**Computed effects of replacements in a nanobody against an actinomycete VOC domain-containing protein**

The target is a VOC domain-containing protein from Actinomycetes, and the binder is a nanobody. Structures and outcomes alike are computed, the outcomes coming from a model's score of the interface; nothing here is measured.

Target sequence: MSDTPDVGFNGVHHLSLTVTDLEASVAWYQRVFRTERLDVKIPHYGRKETGYSVLLPEPRSGLIFGLHTNTGNRGEPFDEARTGLDHVSFSVASRDDLVAWTVWLDSLGIDHTGVVDETDPIVYSTVVFRDPDNIQLELIVAS
Starting binder: DVQLVESGGGLVQPGGSLRLSCAASESISNFKLAAWYRQGPGEQRELVAVIFLNGESLYADSVKGRFTISRDNAKNMVYLLMSNLRPEDTAVYYCNRLTDDPWGQGTQVTVSS

Co-folded model of the target and the binder:
Amino acid sequence: MSDTPDVGFNGVHHLSLTVTDLEASVAWYQRVFRTERLDVKIPHYGRKETGYSVLLPEPRSGLIFGLHTNTGNRGEPFDEARTGLDHVSFSVASRDDLVAWTVWLDSLGIDHTGVVDETDPIVYSTVVFRDPDNIQLELIVAS
Amino acid sequence: DVQLVESGGGLVQPGGSLRLSCAASESISNFKLAAWYRQGPGEQRELVAVIFLNGESLYADSVKGRFTISRDNAKNMVYLLMSNLRPEDTAVYYCNRLTDDPWGQGTQVTVSS
């Protein structure tokens, strides 16, 4: 008989990103995702001298964006070819929501792929765009 | 759509306490978050506390340790317990679910010796 514990989690609590220009990225994320800024600085656990994060709660989803400054950051843009993160994907309810996002991104002057529909190996639709550090962001609906 | 009505403000001496209330026109059990904001004279409105559906709460550094946000889903109420009040806490306090919801009239808190 297995004694495997009933371990699990309730989804993503927060997304933390190291950015090259904290205040510029705060403004960008607040504008694009219509978040609030909580005026708090969270020191890095165990490495308090290396920087801190600020928190941007997104009220419709409950997701928290954490934007980090870090003394080890050399100012280079994001590159998904490096080991680590390739992209972040946010689900939306429908393809109409994706279309609405393209209109929103257009109104902000943010380049994006438009709605891309794929059918093989699975059916899904996406919109992809980049933050100020070239971090790849995706909106997705899968049928 | 959602109407939020703030109350409980007043004049208080430094070091005193107040409990602000926020009554919602619909069930708050559907709110992913609720928040208290404040706006001092000539200042921009700032977020001071957030409470999430799961009860987790976050605070601005300026109020951490002194303010407590809470929610009572059965009474459709969100509260802000403010203690050890300081003159710089003087502001009109607002509650809101989302930044693009209409703002209420707020409730004035004045901390003065």

Residues are numbered sequentially along each chain. The binder faces target strand residues P57, E58 and G62 to I64, together with loop residues including R34 to K41 and P59 to S61. In the starting design, binder L33 (CDR1) and L98 (CDR3) both rest against target P59, and D100 (CDR3) forms a salt bridge with R34. In CDR2, F52 covers G62 and I64, L58 sits against L38 and L55, and E56 hydrogen-bonds to H13. Among framework residues, Y37 lies on E36, L47 on L38 and A60 on D39. D61 pairs backbone to backbone with D39, contacts V40, and uses its side chain to hydrogen-bond to the backbone of K41. Binder E46 lies near D39, a like charge. Each mutant below is compared with the parent, the best design so far.

1. The first mutant carries K32L, in CDR1. In the parent, K32 makes only marginal contact with target residues P59 to G62. With K32L introduced, the predicted affinity of the binder for the target falls sharply. The model finds no reliable placement for L32. Loss of the lysine's charge beside polar S61 may contribute, but such slight contacts do not explain so large a drop. The parent is retained.

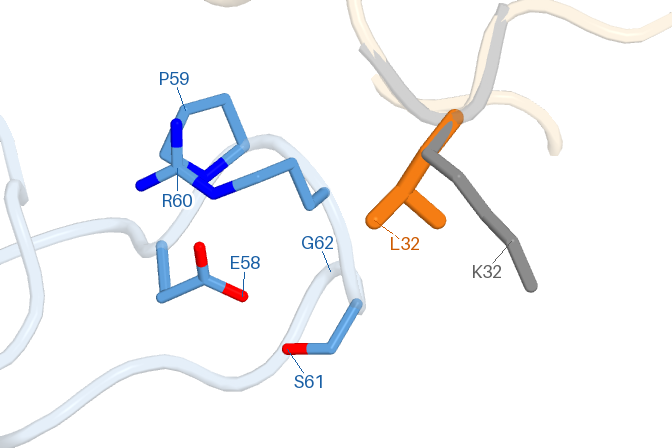
K32L laid onto the parent's pose, with the old side chain gray, the new one orange and target residues E58, P59, R60, S61 and G62 blue. Each close-up shows one of several predicted models, with close polar atoms joined by dashes; the description keeps to bonds found in a majority of the models.

2. This mutant combines L98I+D100R in CDR3. L98 rests against P59, while D100 holds the salt bridge with R34. L98I+D100R on the binder: predicted binding is far down vs. the parent. Neither new side chain is placed with confidence. D100R probably sets two positive charges against each other, though the pair does not show how much L98I contributes. The parent stays.

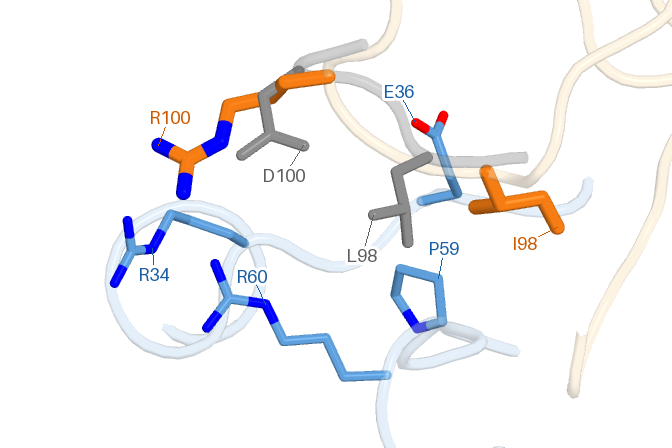
L98I+D100R, shown with target residues R34, E36, P59 and R60.

3. The replacement is L58I, in CDR2, where L58 lies against L38 and L55. Looking at L58I, the predicted binding verdict is unfavorable, by a plain margin. I58 keeps both contacts, so the contact pattern does not account for the loss; the branched side chain may simply fill the space less well. The parent is unchanged.

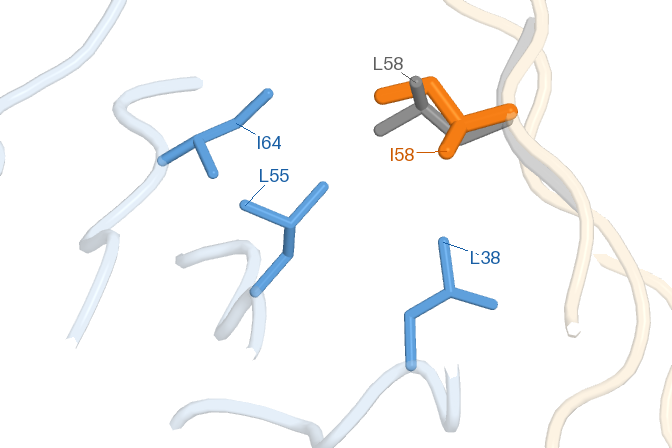
L58I, shown with target residues L38, L55 and I64.

4. This mutant carries L98E+T99R in CDR3. L98 covers P59, and T99 has no steady target contact. It would seem that L98E+T99R leaves predicted affinity for the target much lower. The model settles on no dependable position for either residue. A charged glutamate is likely a poor substitute for an apolar side chain against proline, but the effect of T99R cannot be separated. The parent is kept.

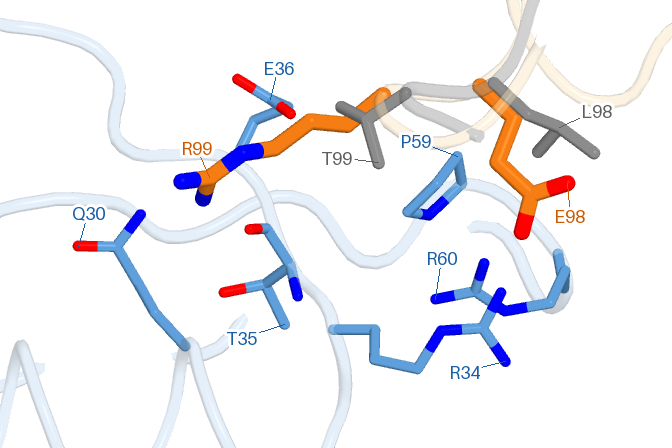
L98E+T99R laid onto the parent's pose, with target residues Q30, R34, T35, E36, P59 and R60.

5. T99S replaces one small hydroxyl residue of CDR3 with another, at a position without a steady target contact. With T99S introduced, the predicted affinity of the binder for the target holds about steady. S99 likewise makes no lasting contact, and the similar size and polarity of the two residues probably explain the small effect. The replacement is not carried forward.

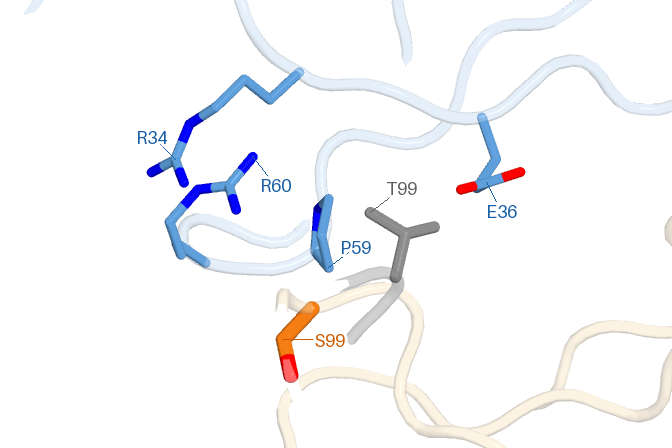
T99S, shown with target residues R34, E36, P59 and R60.

6. Here L33M+L98M changes CDR1 and CDR3 together; both leucines rest against P59. L33M+L98M on the binder: predicted binding is up vs. the parent. M33 now reaches P57, E58, P59 and G62, and M98 touches E36, P57 and P59. Methionine's longer, flexible, apolar side chain may suit this surface, although the gain cannot be divided between the two. This mutant becomes the parent.

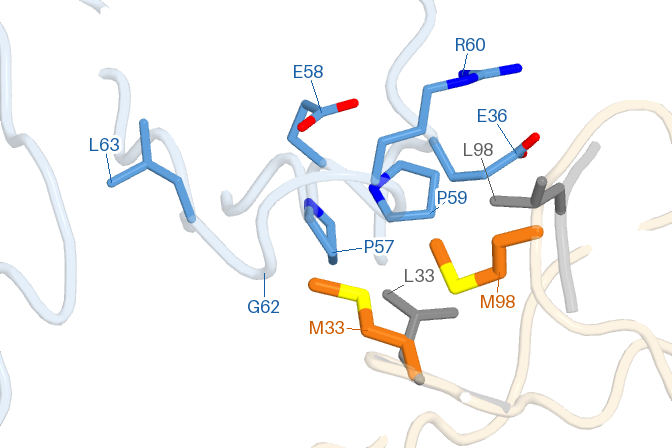
L33M+L98M, shown with target residues E36, P57, E58, P59, R60, G62 and L63.

7. M33R alters the CDR1 methionine that contacts P57, E58, P59 and G62. Looking at M33R, the predicted binding verdict is strongly unfavorable. R33 has no trustworthy placement. Arginine's charge is probably costly where an apolar side chain had lain against prolines, even with acidic E58 nearby. The parent remains the L33M+L98M design.

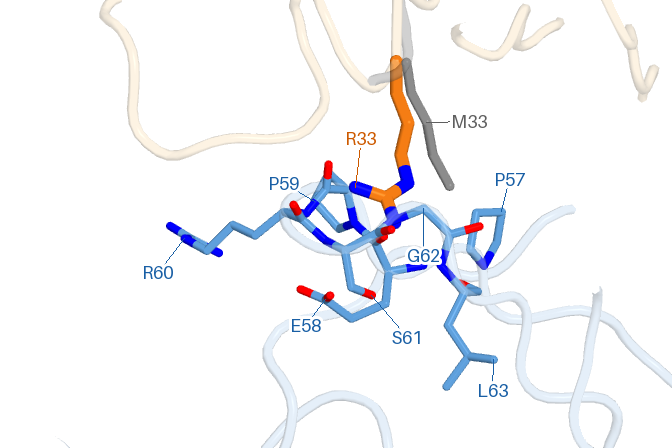
M33R laid onto the parent's pose, with target residues P57, E58, P59, R60, S61, G62 and L63.

8. Two CDR2 residues change in F52Y+L58E. F52 covers I64 in this parent, and L58 lies against L38 and L55. It would seem that F52Y+L58E leaves predicted affinity for the target much lower. Neither new residue is confidently positioned. The negative charge of E58 on the binder is a likely burden beside two target leucines, but F52Y is not tested apart from it. The parent is retained.

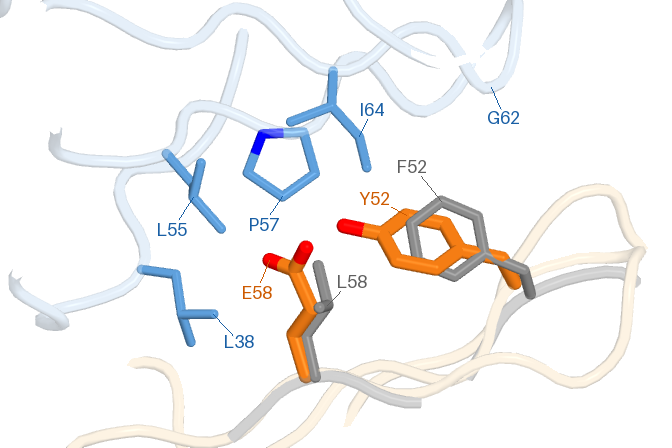
F52Y+L58E laid onto the parent's pose, with target residues L38, L55, P57, G62 and I64.

9. L58F puts an aromatic ring at the CDR2 position that touches L38 and L55. With L58F introduced, the predicted affinity of the binder for the target falls sharply. F58 keeps both contacts and adds I64, yet M33 loses E58 and T99 loses P59. The bulkier ring may disturb the neighboring fit, so added local contact does not amount to a better interface. The parent stays.

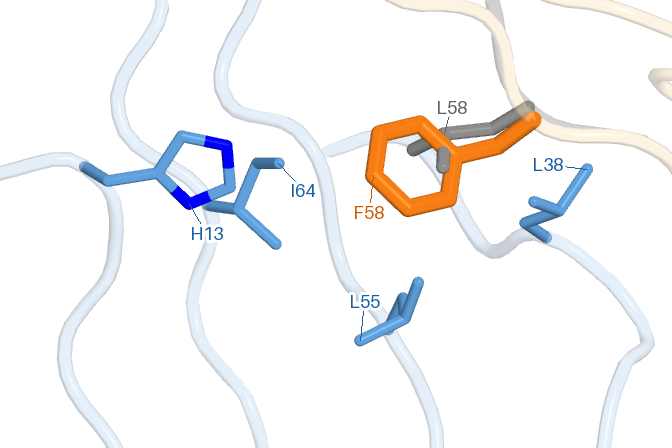
L58F, shown with target residues H13, L38, L55 and I64.

10. M33R+F52G changes CDR1 and CDR2. M33 spans P57, E58, P59 and G62; F52 covers I64. M33R+F52G on the binder: predicted binding is far down vs. the parent. Both new residues lack a dependable pose. M33R alone is already strongly unfavorable, and its charge probably matters here too; what F52G adds, by removing a side chain, remains unresolved. The parent is unchanged.

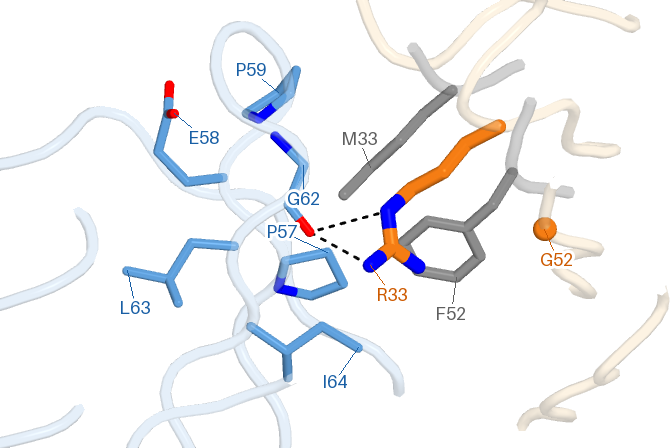
M33R+F52G, shown with target residues P57, E58, P59, G62, L63 and I64.

11. K32Y returns to the CDR1 lysine that only grazes P59 to G62. Looking at K32Y, the predicted binding verdict is strongly unfavorable. Y32 gains firmer contact with R60 and S61, Y37 hydrogen-bonds to E36, and F52 reaches P57. Meanwhile M33 loses E58 and G62, and M98 loses E36. The large ring may shift the methionines from their places. The parent is kept.

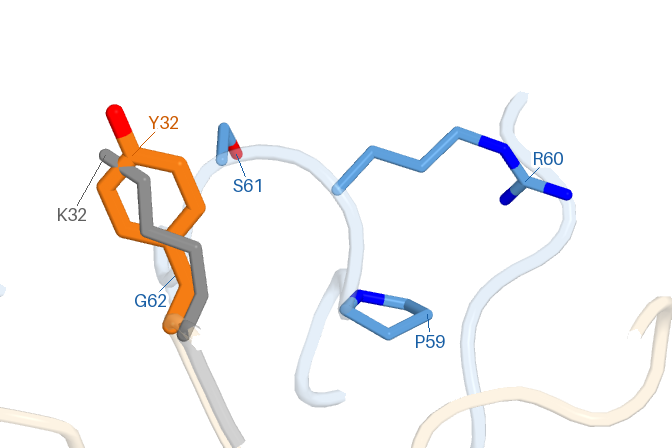
K32Y, shown with target residues P59, R60, S61 and G62.

12. Y59F removes a hydroxyl from a CDR2 residue that has only slight contact with L38 and V40. It would seem that Y59F leaves predicted affinity for the target about where it was. F59 makes the same slight contacts, which suggests that the hydroxyl contributes little here. The replacement is not carried forward.

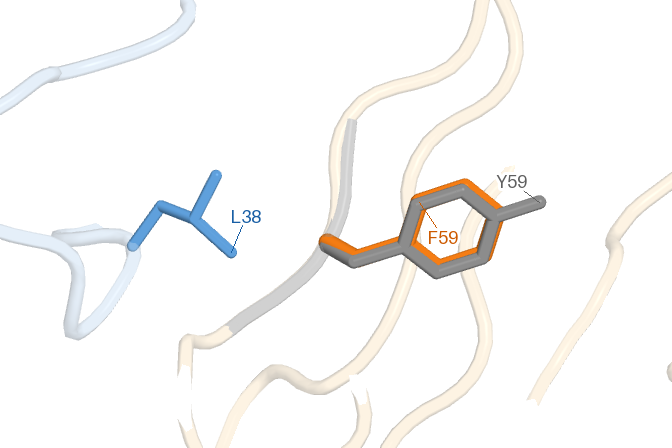
Y59F, shown with target residue L38.

13. F52M exchanges the CDR2 phenylalanine lying on I64 for methionine. With F52M introduced, the predicted affinity of the binder for the target rises. M52 still covers I64, so the listed contacts do not explain the gain; a flexible apolar chain may fit better than a rigid ring. This mutant becomes the parent.

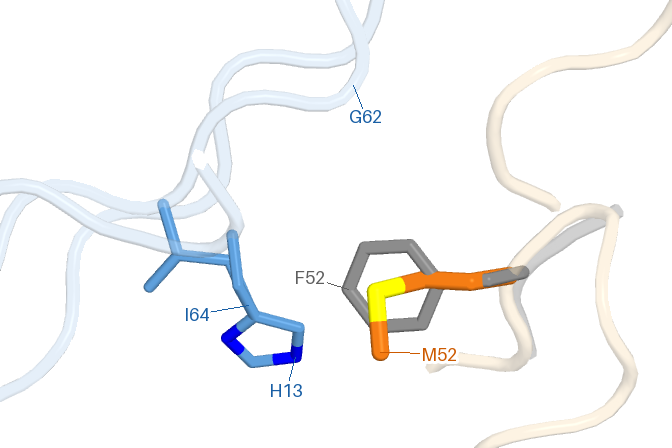
F52M, shown with target residues H13, G62 and I64.

14. S57G removes the side chain of a CDR2 serine that has no steady target contact. S57G on the binder: predicted binding is up vs. the parent. G57 also touches nothing steadily, and L58 loses its contacts with L38 and L55. The contacts therefore offer no explanation for the improvement. S57G is carried forward in the new parent.

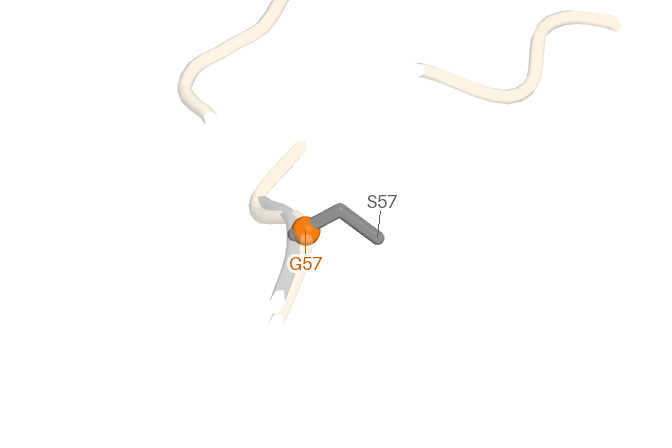
S57G, with no target residue close enough to be drawn.

15. M33V+L58V shortens two apolar residues. M33 touches P57, E58, P59 and G62, while L58 now lies against I64. Looking at M33V+L58V, the predicted binding verdict is strongly unfavorable. V33 retains only P59, V58 moves to L38, and K32 gains R60. Valine is probably too short to replace methionine's reach, though the two effects are not separated. The parent stays.

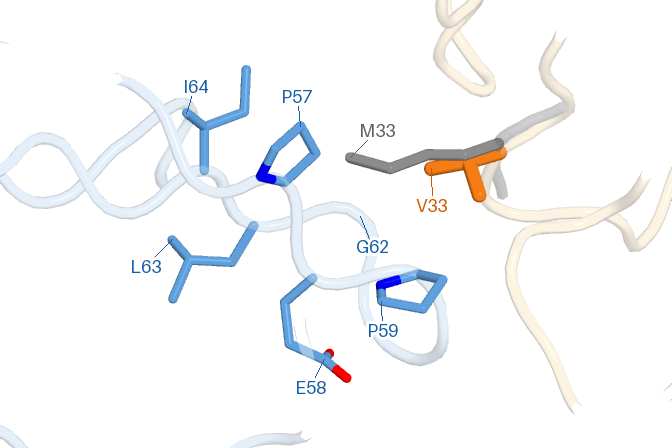
M33V, shown with target residues P57, E58, P59, G62, L63 and I64.

16. V50R places a long, charged side chain at a CDR2 position where valine only brushes P57. It would seem that V50R leaves predicted affinity for the target much lower. R50 has no reliable placement; its size and charge are probably ill suited to a spot held by a small apolar residue. The parent is retained.

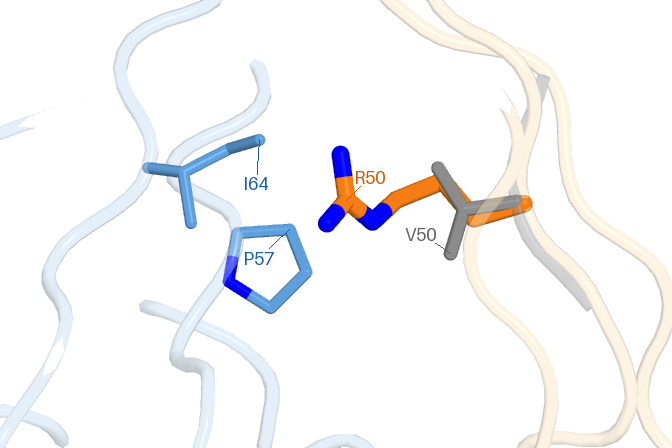
V50R laid onto the parent's pose, with target residues P57 and I64.

The best design overall is the parent carrying L33M, L98M, F52M and S57G, and its predicted binding is far above that of the starting design.

Final binder: DVQLVESGGGLVQPGGSLRLSCAASESISNFKMAAWYRQGPGEQRELVAVIMLNGEGLYADSVKGRFTISRDNAKNMVYLLMSNLRPEDTAVYYCNRMTDDPWGQGTQVTVSS

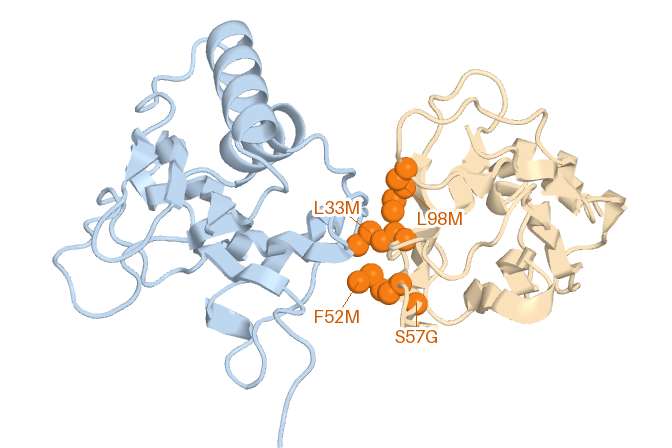
The whole final complex, with the target pale blue, the binder pale orange and the side chains that differ from the start as orange spheres.

What this target wants, as far as the predictions favor anything, is a flexible apolar surface framed by a few polar anchors. In the final model, M33 covers P57, E58, P59 and G62, M98 covers E36 and P59, and M52 covers I64. Methionine is favored at 52 on its own evidence; at 33 and 98 it is supported only as a pair. Arginine at 33 is best avoided, and valine there is doubtful. Position 58 favors leucine: isoleucine and phenylalanine both score lower, while glutamate and valine fail only in combinations.

K32 is worth keeping despite its modest contact with S61, since leucine and tyrosine both fare much worse. Valine at 50 is favored over arginine. Glycine at 57 is favored for reasons the contacts do not reveal, whereas T99S and Y59F change little. Among the polar anchors, D100 pairs with R34, E56 bonds to H13, and D61 holds D39 and K41. Reversing the charge at 100 looks unwise, though it was tried only alongside L98I; E56 and D61 were never varied, so their value is inferred from contacts alone. The broader caution is that extra contacts at one residue do not guarantee stronger predicted binding when neighboring contacts are lost.